Mutations in a nanobody modelled against a gammaproteobacterial thioredoxin family protein

The nanobody covers a surface of this thioredoxin family protein formed by its N-terminal loop, the end of a central helix, and a helix near the C-terminus with the tail beyond it. The patch mixes nonpolar side chains, exposed backbone and a few charges. All statements about binding rest on assessments of predicted interfaces, so both structures and outcomes are computed rather than measured.

Target sequence: MSACNTGIDPALPVLEVRLVGRGEDAMRMEKRLSCAGRALGVNIKIDWKMERQDAPRVYVDDKLVIDRLLETTEIERMLKPWLGAARMSKSG

Starting nanobody: EVQLQASGGGLVQAGGSLRLSCAASRSVLDFRMTGWYRQAPGKQRELVASIFSDGDTFYPDSVKGRFAISRDNAENTVYLQMNSLKPEDTAVYYCNTRLGPYLGFWGQGTQVTVSS

Backbone model:
Amino acid sequence: MSACNTGIDPALPVLEVRLVGRGEDAMRMEKRLSCAGRALGVNIKIDWKMERQDAPRVYVDDKLVIDRLLETTEIERMLKPWLGAARMSKSG
Amino acid sequence: EVQLQASGGGLVQAGGSLRLSCAASRSVLDFRMTGWYRQAPGKQRELVASIFSDGDTFYPDSVKGRFAISRDNAENTVYLQMNSLKPEDTAVYYCNTRLGPYLGFWGQGTQVTVSS
Repeated sequence: MSACNTGIDPALPVLEVRLVGRGEDAMRMEKRLSCAGRALGVNIKIDWKMERQDAPRVYVDDKLVIDRLLETTEIERMLKPWLGAARMSKSG
Repeated sequence: EVQLQASGGGLVQAGGSLRLSCAASRSVLDFRMTGWYRQAPGKQRELVASIFSDGDTFYPDSVKGRFAISRDNAENTVYLQMNSLKPEDTAVYYCNTRLGPYLGFWGQGTQVTVSS
């Protein structure tokens, strides 16, 4: 297991994604998404739909962005254009 | 460890410009990503510009065309040029650098105030 879980940085904004899939590849993708987000300077919030798929699929703003299990660095490349979808929460 | 010093903030009229600096204690070419973020009172931080190790950049729509991020390798500094400033750009601006997915560092904030 990589050291991607050294702690959440709550000061980073959040990019929401939907992950569709189940099984080992989907579990690996879920962990790799978090690592990729922090490398890009955002936290990833995952809405995980555990449905049977031939490969994990990742959506941002309802658009398919990733259609297979990828290594973390390739996930970074695929998500980079979507950083504008990262959202801010108002506290008051 | 990386120390970052953000500076260049101030008071400016709407339509004006400012350049922020994020001076680093080591080569900015070592960073996989450097980003500028801002936080207004009562709000969460938002990303306003990123520069990656390959020189690629990113801007959200709210600042695209007005803000430009750059780096000066000789000065170990990342800059944010802010043009056509609006009152809604008023915030404390912070720089953050990422050496990887699990290692990053924040600078102290610099205040930008845009009067109407």

Residues are numbered sequentially along each chain, not by an antibody scheme. Initially, the binder's CDR1 meets target Leu40, Gly41 and Glu76, its CDR2 lies against the helix carrying Lys80, and its CDR3 reaches Arg38 and the N-terminal loop. Framework residues cover target Asp9, Ala11, Leu12, Pro13 and Met88. Each trial mutates the best design so far, called the incumbent, and is compared with it.

Trial 1. Changing Phe58 to Trp in CDR2 and Arg98 to Gln in CDR3 is predicted to be advantageous. Trp58 lays a broader ring on the same target residues, Leu83 and Gly84. Gln98 hydrogen-bonds to target Arg38, whose backbone Arg98 had bound, and removes a positive charge from beside that arginine. Either change could help, and both enter the incumbent.

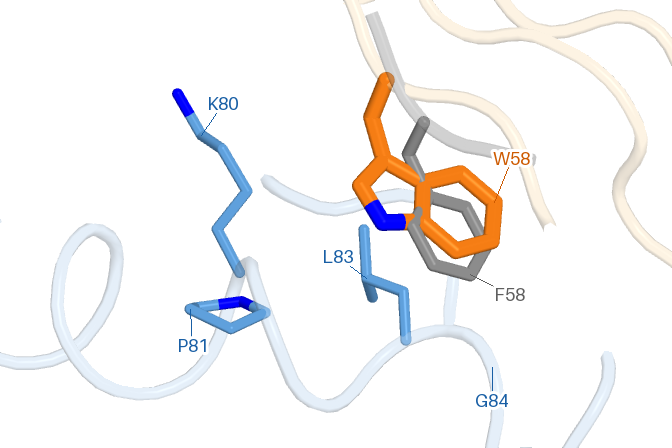
Phe58 to Trp beside target Leu83 and Gly84, with the old side chain gray, the new one orange and target residues blue. Here and below, any dashes link polar atoms that lie close in one sampled model; the discussion ignores those that don't recur across predictions.

Trial 2. Arg32 to Ala, Trp58 to Tyr, Tyr102 to Leu and Gly104 to Asn together give a much poorer predicted binder. No reliable pose emerges. Ala32 cannot keep the CDR1 salt bridge to target Glu76, Tyr58 offers a smaller ring, and Leu102 replaces a residue that hydrogen-bonds to the target backbone from Ala3 to Asn5. Gly104 had no stable contact. The loss cannot be assigned to one mutation.

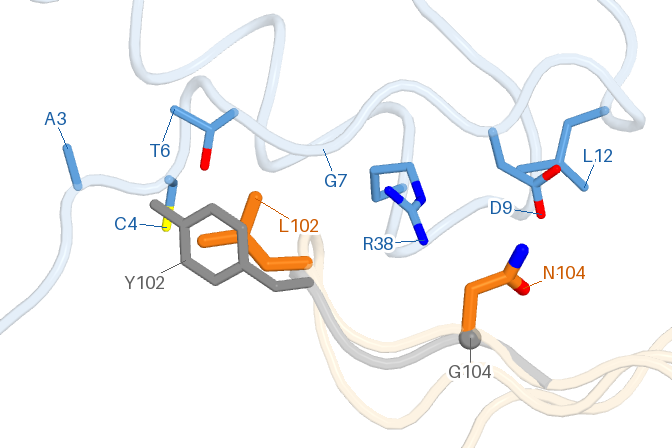
Tyr102 to Leu and Gly104 to Asn, overlaid on the earlier pose near target Ala3, Cys4 and Arg38.

Trial 3. The mutations are Met33 to Ser in CDR1, Asp54 to Glu in CDR2, and Pro101 to Met and Tyr102 to Ser in CDR3. The result is a better predicted binder. Ser33 trades packing on target Leu40 and Gly41 for a hydrogen bond to the Ala39 backbone. Glu54, one carbon longer than the unengaged aspartate, forms a salt bridge with target Lys80. Met101 adds target Cys35 and Thr72 to the existing Cys4 contact, while Ser102 gives up the tyrosine's hydrogen bonds and simply rests on Asn5. All four are carried forward, their separate contributions unknown.

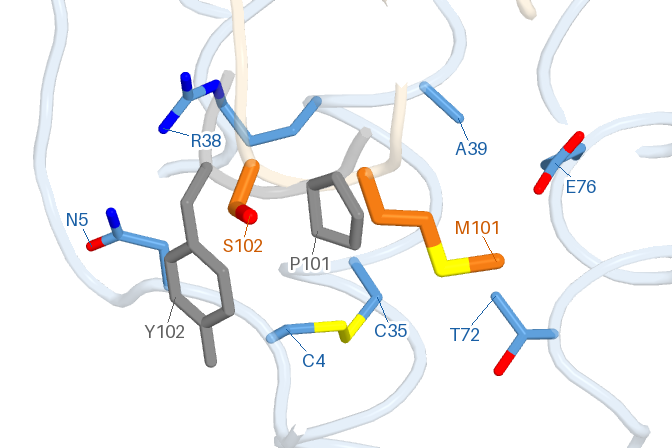
Tyr102 to Ser and Pro101 to Met, with target Cys4, Asn5, Cys35 and Thr72.

Trial 4. Asp56 to Tyr, in CDR2, is predicted to be severely damaging. The ring packs against target Lys80, but the aspartate's salt bridge is gone, and a new backbone hydrogen bond from binder Met101 to target Asn5 does not compensate. The lysine apparently needs a countercharge here, even with binder Glu54 nearby.

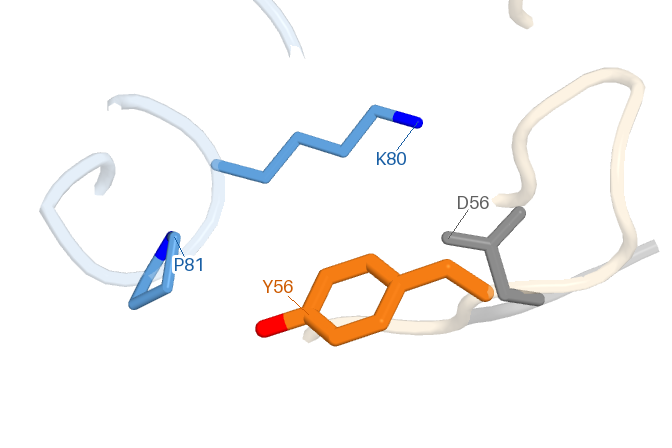
Asp56 to Tyr next to target Lys80 and Pro81.

Trial 5. With Trp58 to Val and Ser102 to His, the design becomes a far poorer predicted binder. Val58 touches target Lys80 and Leu83 but leaves Gly84, and His102 exchanges contact with Asn5 for a backbone hydrogen bond to Arg38. Binder Glu46 also gains a salt bridge to target Arg87. Loss of the broad ring may outweigh these gains, although the histidine could share responsibility.

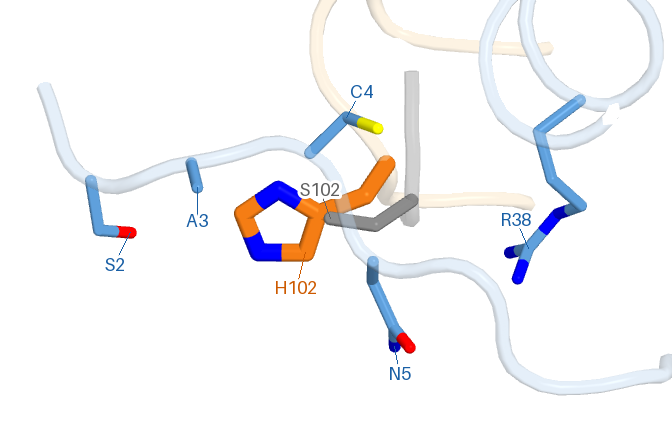
Ser102 to His beside target Cys4, Asn5 and Arg38.

Trial 6. Met101 to Asp, in CDR3, yields a better predicted binder. The methionine's packing on target Cys4, Cys35 and Thr72 disappears, and the aspartate only grazes Ala3 and Asn5. Its neighbours engage instead: binder Gly100 forms a backbone-to-backbone hydrogen bond with target Asn5, and Leu103 settles on Gly7. The benefit therefore seems to come from how the loop sits. Asp101 joins the incumbent.

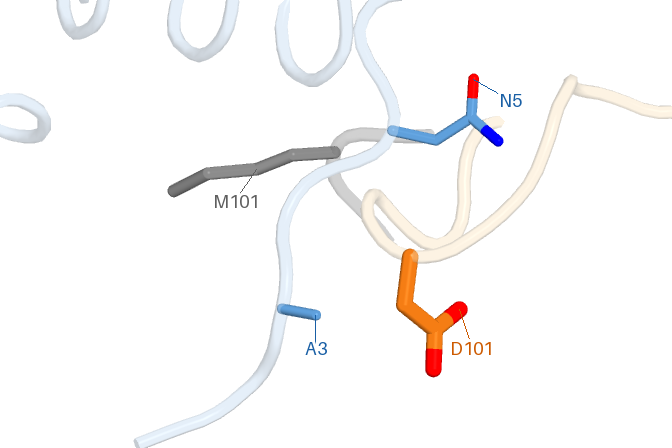
Met101 to Asp near target Ala3 and Asn5, with the previous binder overlaid on the new pose.

Trial 7. Phe52 to Leu and Asp56 to Glu in CDR2, combined with Ser102 to Met and Leu103 to Phe in CDR3, are predicted to be highly damaging. The complex cannot be modelled with confidence. The set removes a ring from target Leu40 and Lys80, lengthens an acid already paired with Lys80, and enlarges two residues beside the N-terminal loop. Any of these could disturb the fit.

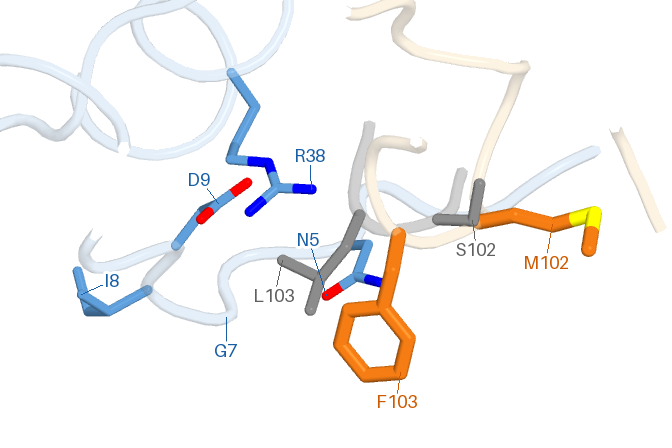
Leu103 to Phe and Ser102 to Met, with target Asn5, Gly7 and Arg38.

Trial 8. Returning Trp58 to Phe makes a poorer predicted binder. The phenylalanine still packs on target Leu83 and Gly84 and even adds Pro81, so the contacts alone do not explain the decline. Tryptophan's larger face may cover the helix better at the glycine, where no side chain stands in the way.

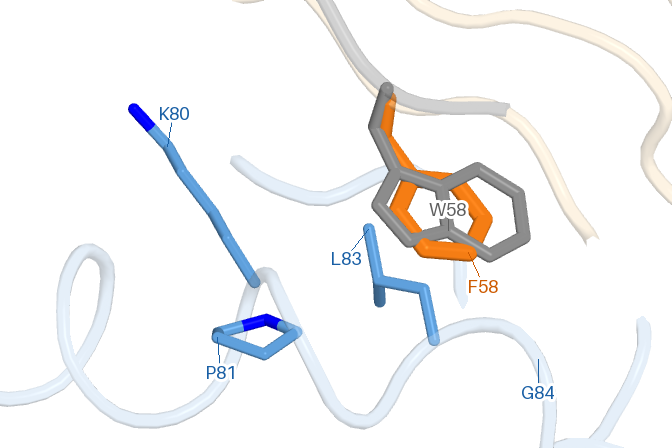
Trp58 to Phe against target Pro81, Leu83 and Gly84.

Trial 9. Phe52 to Thr is predicted to be very damaging on its own. The model no longer settles on a dependable pose. In the incumbent, this CDR2 ring spans target Leu40 and Lys80, which lie on two different helices. A short, polar threonine presumably cannot bridge them.

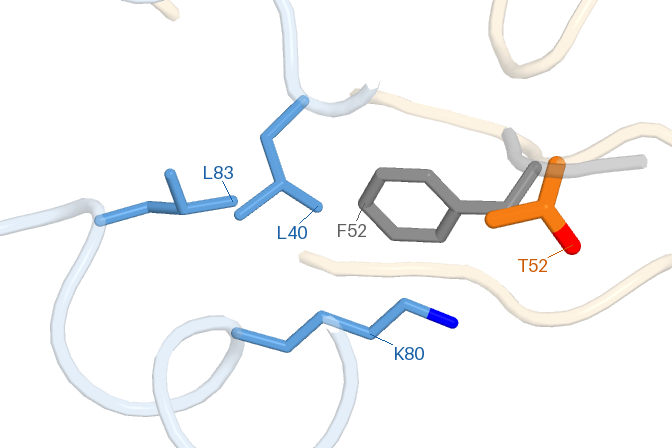
Phe52 to Thr, superimposed on the earlier pose with target Leu40, Lys80 and Leu83.

Trial 10. Leu103 to Phe, this time alone, produces a much poorer predicted binder. Leucine packs on target Gly7, whereas phenylalanine leaves it and merely brushes Asn5 and Arg38. The rigid ring seems unable to sit as closely against the target loop. This mutation and the loss of Phe52 are both plausible causes of the result in trial 7.

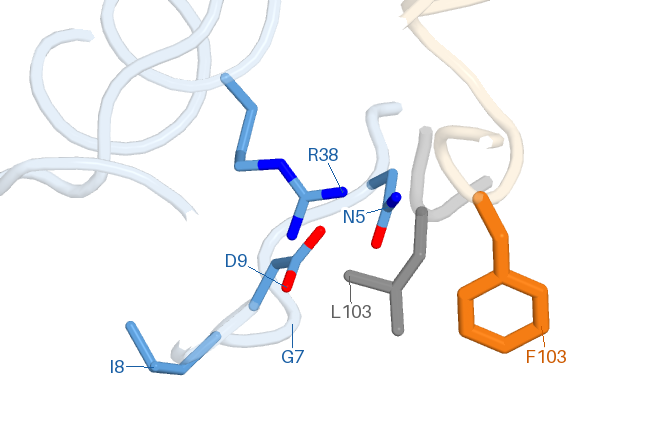
Leu103 to Phe near target Asn5, Gly7 and Arg38.

Trial 11. Ser33 to Asp in CDR1, with Asn96 to Ser, Ser102 to Thr and Gly104 to Lys in CDR3, is predicted to be strongly damaging. No convincing pose is found. Aspartate lacks the hydroxyl with which Ser33 can bond to the target Ala39 backbone, and Lys104 may bring a positive charge close to target Arg38. The three replaced CDR3 residues had only marginal contacts, and the cause remains unresolved.

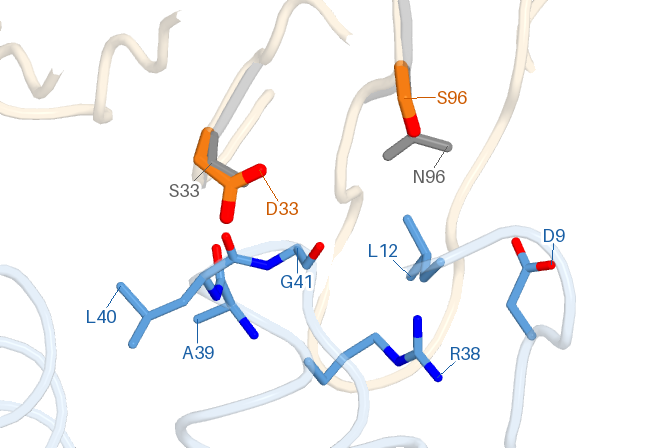
Ser33 to Asp and Asn96 to Ser, placed on the earlier pose with target Asp9, Leu12 and Ala39.

Trial 12. A change of Asp101 to Ala gives a poorer predicted binder. Alanine packs on target Cys4, and binder Ser33 gains contact with Leu40, but the Gly100 bond to target Asn5 and the Leu103 contact with Gly7 both vanish. These are the interactions that arrived with the aspartate, which supports an indirect role for it in positioning CDR3.

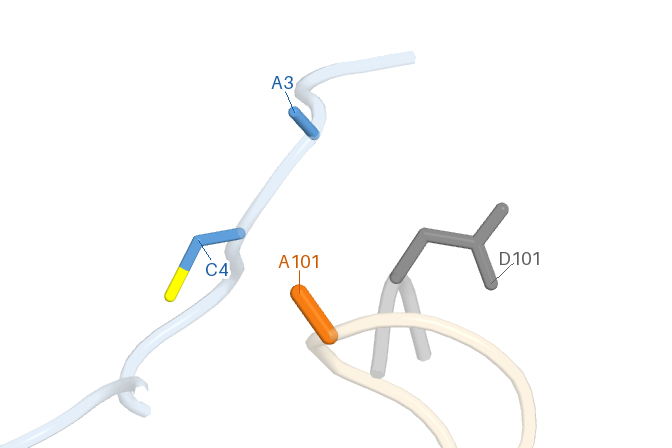
Asp101 to Ala beside target Ala3 and Cys4, with the previous binder overlaid on the new pose.

Trial 13. Pairing Ser33 to Lys with Trp58 to Phe is predicted to be severely damaging. The binder's placement becomes uncertain. Phe58 alone caused a milder decline and kept its contacts, so Lys33 probably adds to the harm. A long, charged side chain would fit badly where serine approaches the backbone of target Ala39.

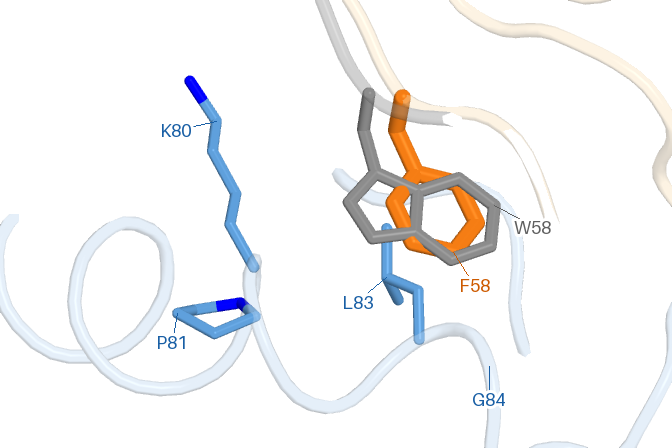
Trp58 to Phe with target Lys80, Pro81, Leu83 and Gly84.

Trial 14. Ser33 to Thr leaves a far poorer predicted binder. Threonine keeps the hydrogen bond to target Ala39 and adds packing on Leu40, yet binder Arg32 loses contact with Ala39 and Gly100 loses its bond to Asn5. The added methyl group may shift the binder enough to loosen both loops. Since methionine occupied this position in earlier designs, branching near the backbone may matter more than size alone.

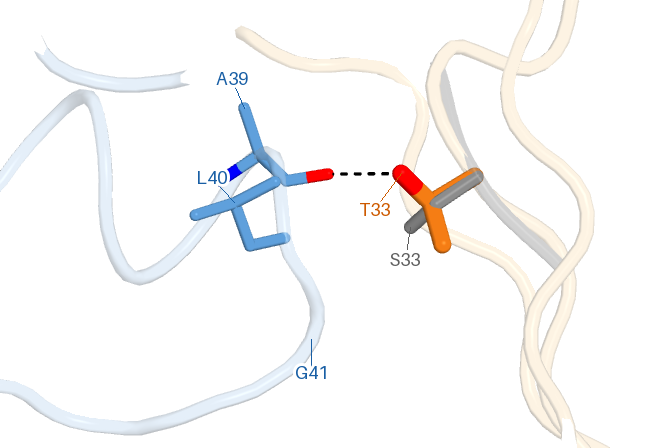
Ser33 to Thr against target Ala39, Leu40 and Gly41.

Trial 15. Two CDR3 mutations, Gly100 to Asn and Leu103 to Tyr, are predicted to be highly damaging. Asn100 loses the backbone bond to target Asn5 and finds no lasting replacement, while Tyr103 packs on Asn5 instead of Gly7. Glycine may permit a loop shape that asparagine disfavors, but the ring at 103 could suffice to explain the loss, given trial 10.

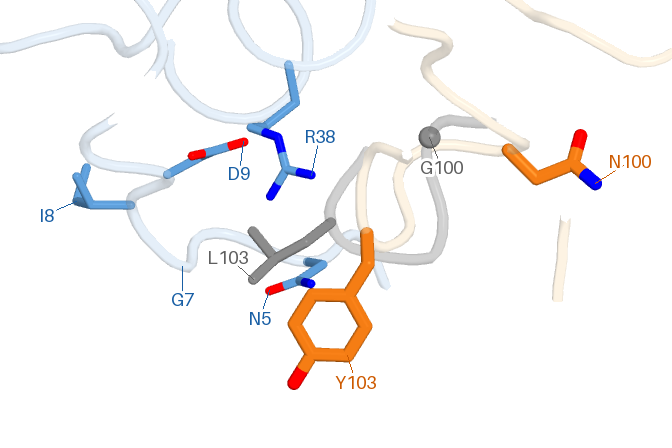
Leu103 to Tyr and Gly100 to Asn near target Asn5 and Gly7.

Trial 16. Asp56 to Glu, Asp101 to Glu, Ser102 to Arg and Leu103 to Phe add up to a much poorer predicted binder. Glu56 preserves the salt bridge to target Lys80, and Arg102 packs on Ala3 and bonds to its backbone. However, Glu101 packs on target Cys4 with its charge near the likewise negative Glu76, Phe103 leaves Gly7, and the Gly100 bond to Asn5 is lost. Repulsion may contribute, although Phe103 is already unfavorable by itself.

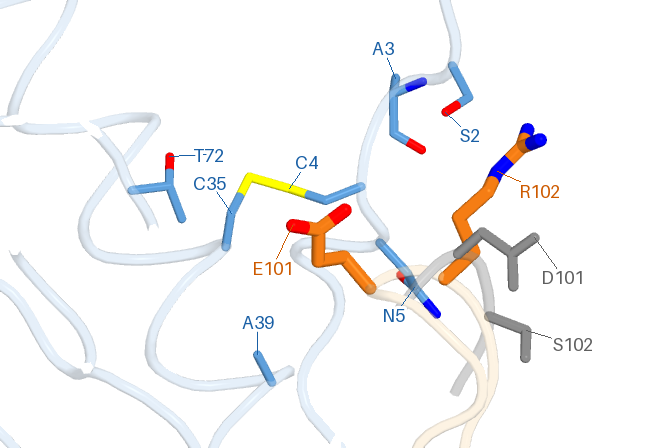
Asp101 to Glu and Ser102 to Arg, with target Ala3, Cys4 and Asn5.

Trial 17. The combination of Ser33 to Glu, Asp101 to Ser, Ser102 to Ala and Leu103 to Phe is predicted to be very damaging. It yields no trustworthy pose. Glu33 replaces the small partner of the target Ala39 backbone, and the CDR3 mutations alter the stretch that lies along Asn5 and Gly7. With Phe103 present, little can be concluded about the other three.

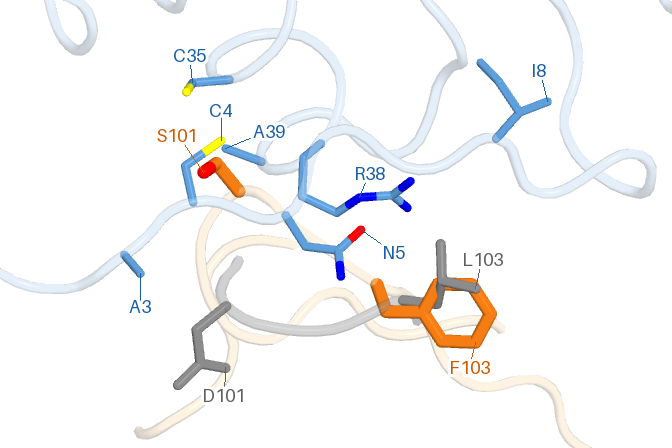
Leu103 to Phe and Asp101 to Ser, mapped onto the earlier pose near target Cys4, Asn5 and Arg38.

Trial 18. Glu54 to Trp and Gln98 to Glu result in a far poorer predicted binder. Again the binding mode is unresolved. Trp54 cannot form the salt bridge to target Lys80. Glu98 might seem to suit target Arg38, but it replaces a neutral amide that both bonds to that residue and packs against it and Gly41, where a charge could be costly to bury. The two effects are not separated.

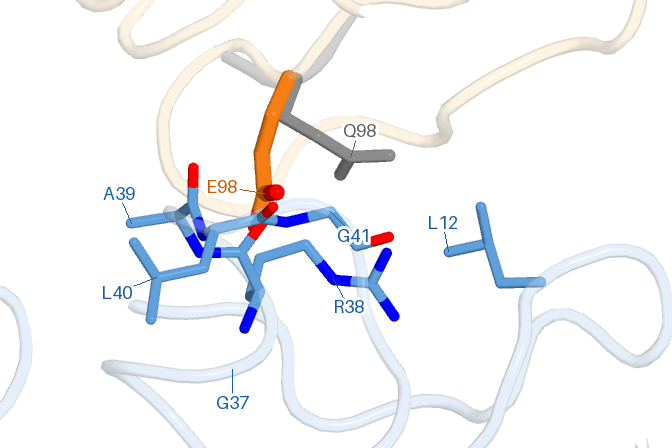
Gln98 to Glu, overlaid on the earlier pose with target Arg38 and Gly41.

The best design overall is the incumbent from trial 6, a far better predicted binder than the starting nanobody, with a confidently modelled interface. Its net mutations are Met33 to Ser, Asp54 to Glu, Phe58 to Trp, Arg98 to Gln, Pro101 to Asp and Tyr102 to Ser.

Final nanobody: EVQLQASGGGLVQAGGSLRLSCAASRSVLDFRSTGWYRQAPGKQRELVASIFSEGDTWYPDSVKGRFAISRDNAENTVYLQMNSLKPEDTAVYYCNTQLGDSLGFWGQGTQVTVSS

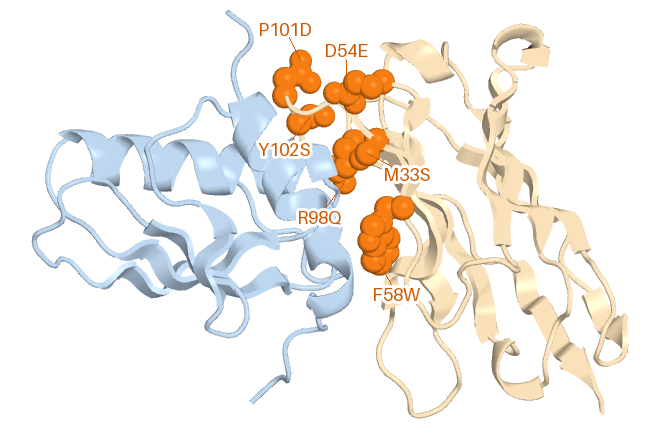
The final complex, with the target pale blue, the binder pale orange and side chains that differ from the start as orange spheres.

Along the target's C-terminal helix, the predictions favor acids and broad rings. Binder Asp56 and Glu54 pair with target Lys80, Phe52 spans Lys80 and Leu40, and Trp58 covers Leu83 and Gly84. Single mutations support positions 52, 56 and 58, whereas Glu54 and the Arg32 salt bridge to target Glu76 are tested only in combinations.

At the central helix, the favored design uses neutral polar groups: Ser33 for the target Ala39 backbone and Gln98 for Arg38. At the N-terminal loop, the predictions favor Asp101, apparently because it lets Gly100 bond to target Asn5 and Leu103 rest on Gly7. Framework Tyr37 and Trp106, never varied, supply rings against target Leu12 and hydrogen bonds to Gly41 and Asp9, respectively.

The predictions argue against giving up the charge at binder position 56, shrinking the rings at 52 and 58, replacing Ser33 even with threonine, or putting a ring at 103. Extra packing at 33 or 101 is not favored when it costs the backbone bond between CDR3 and the target's N-terminal loop.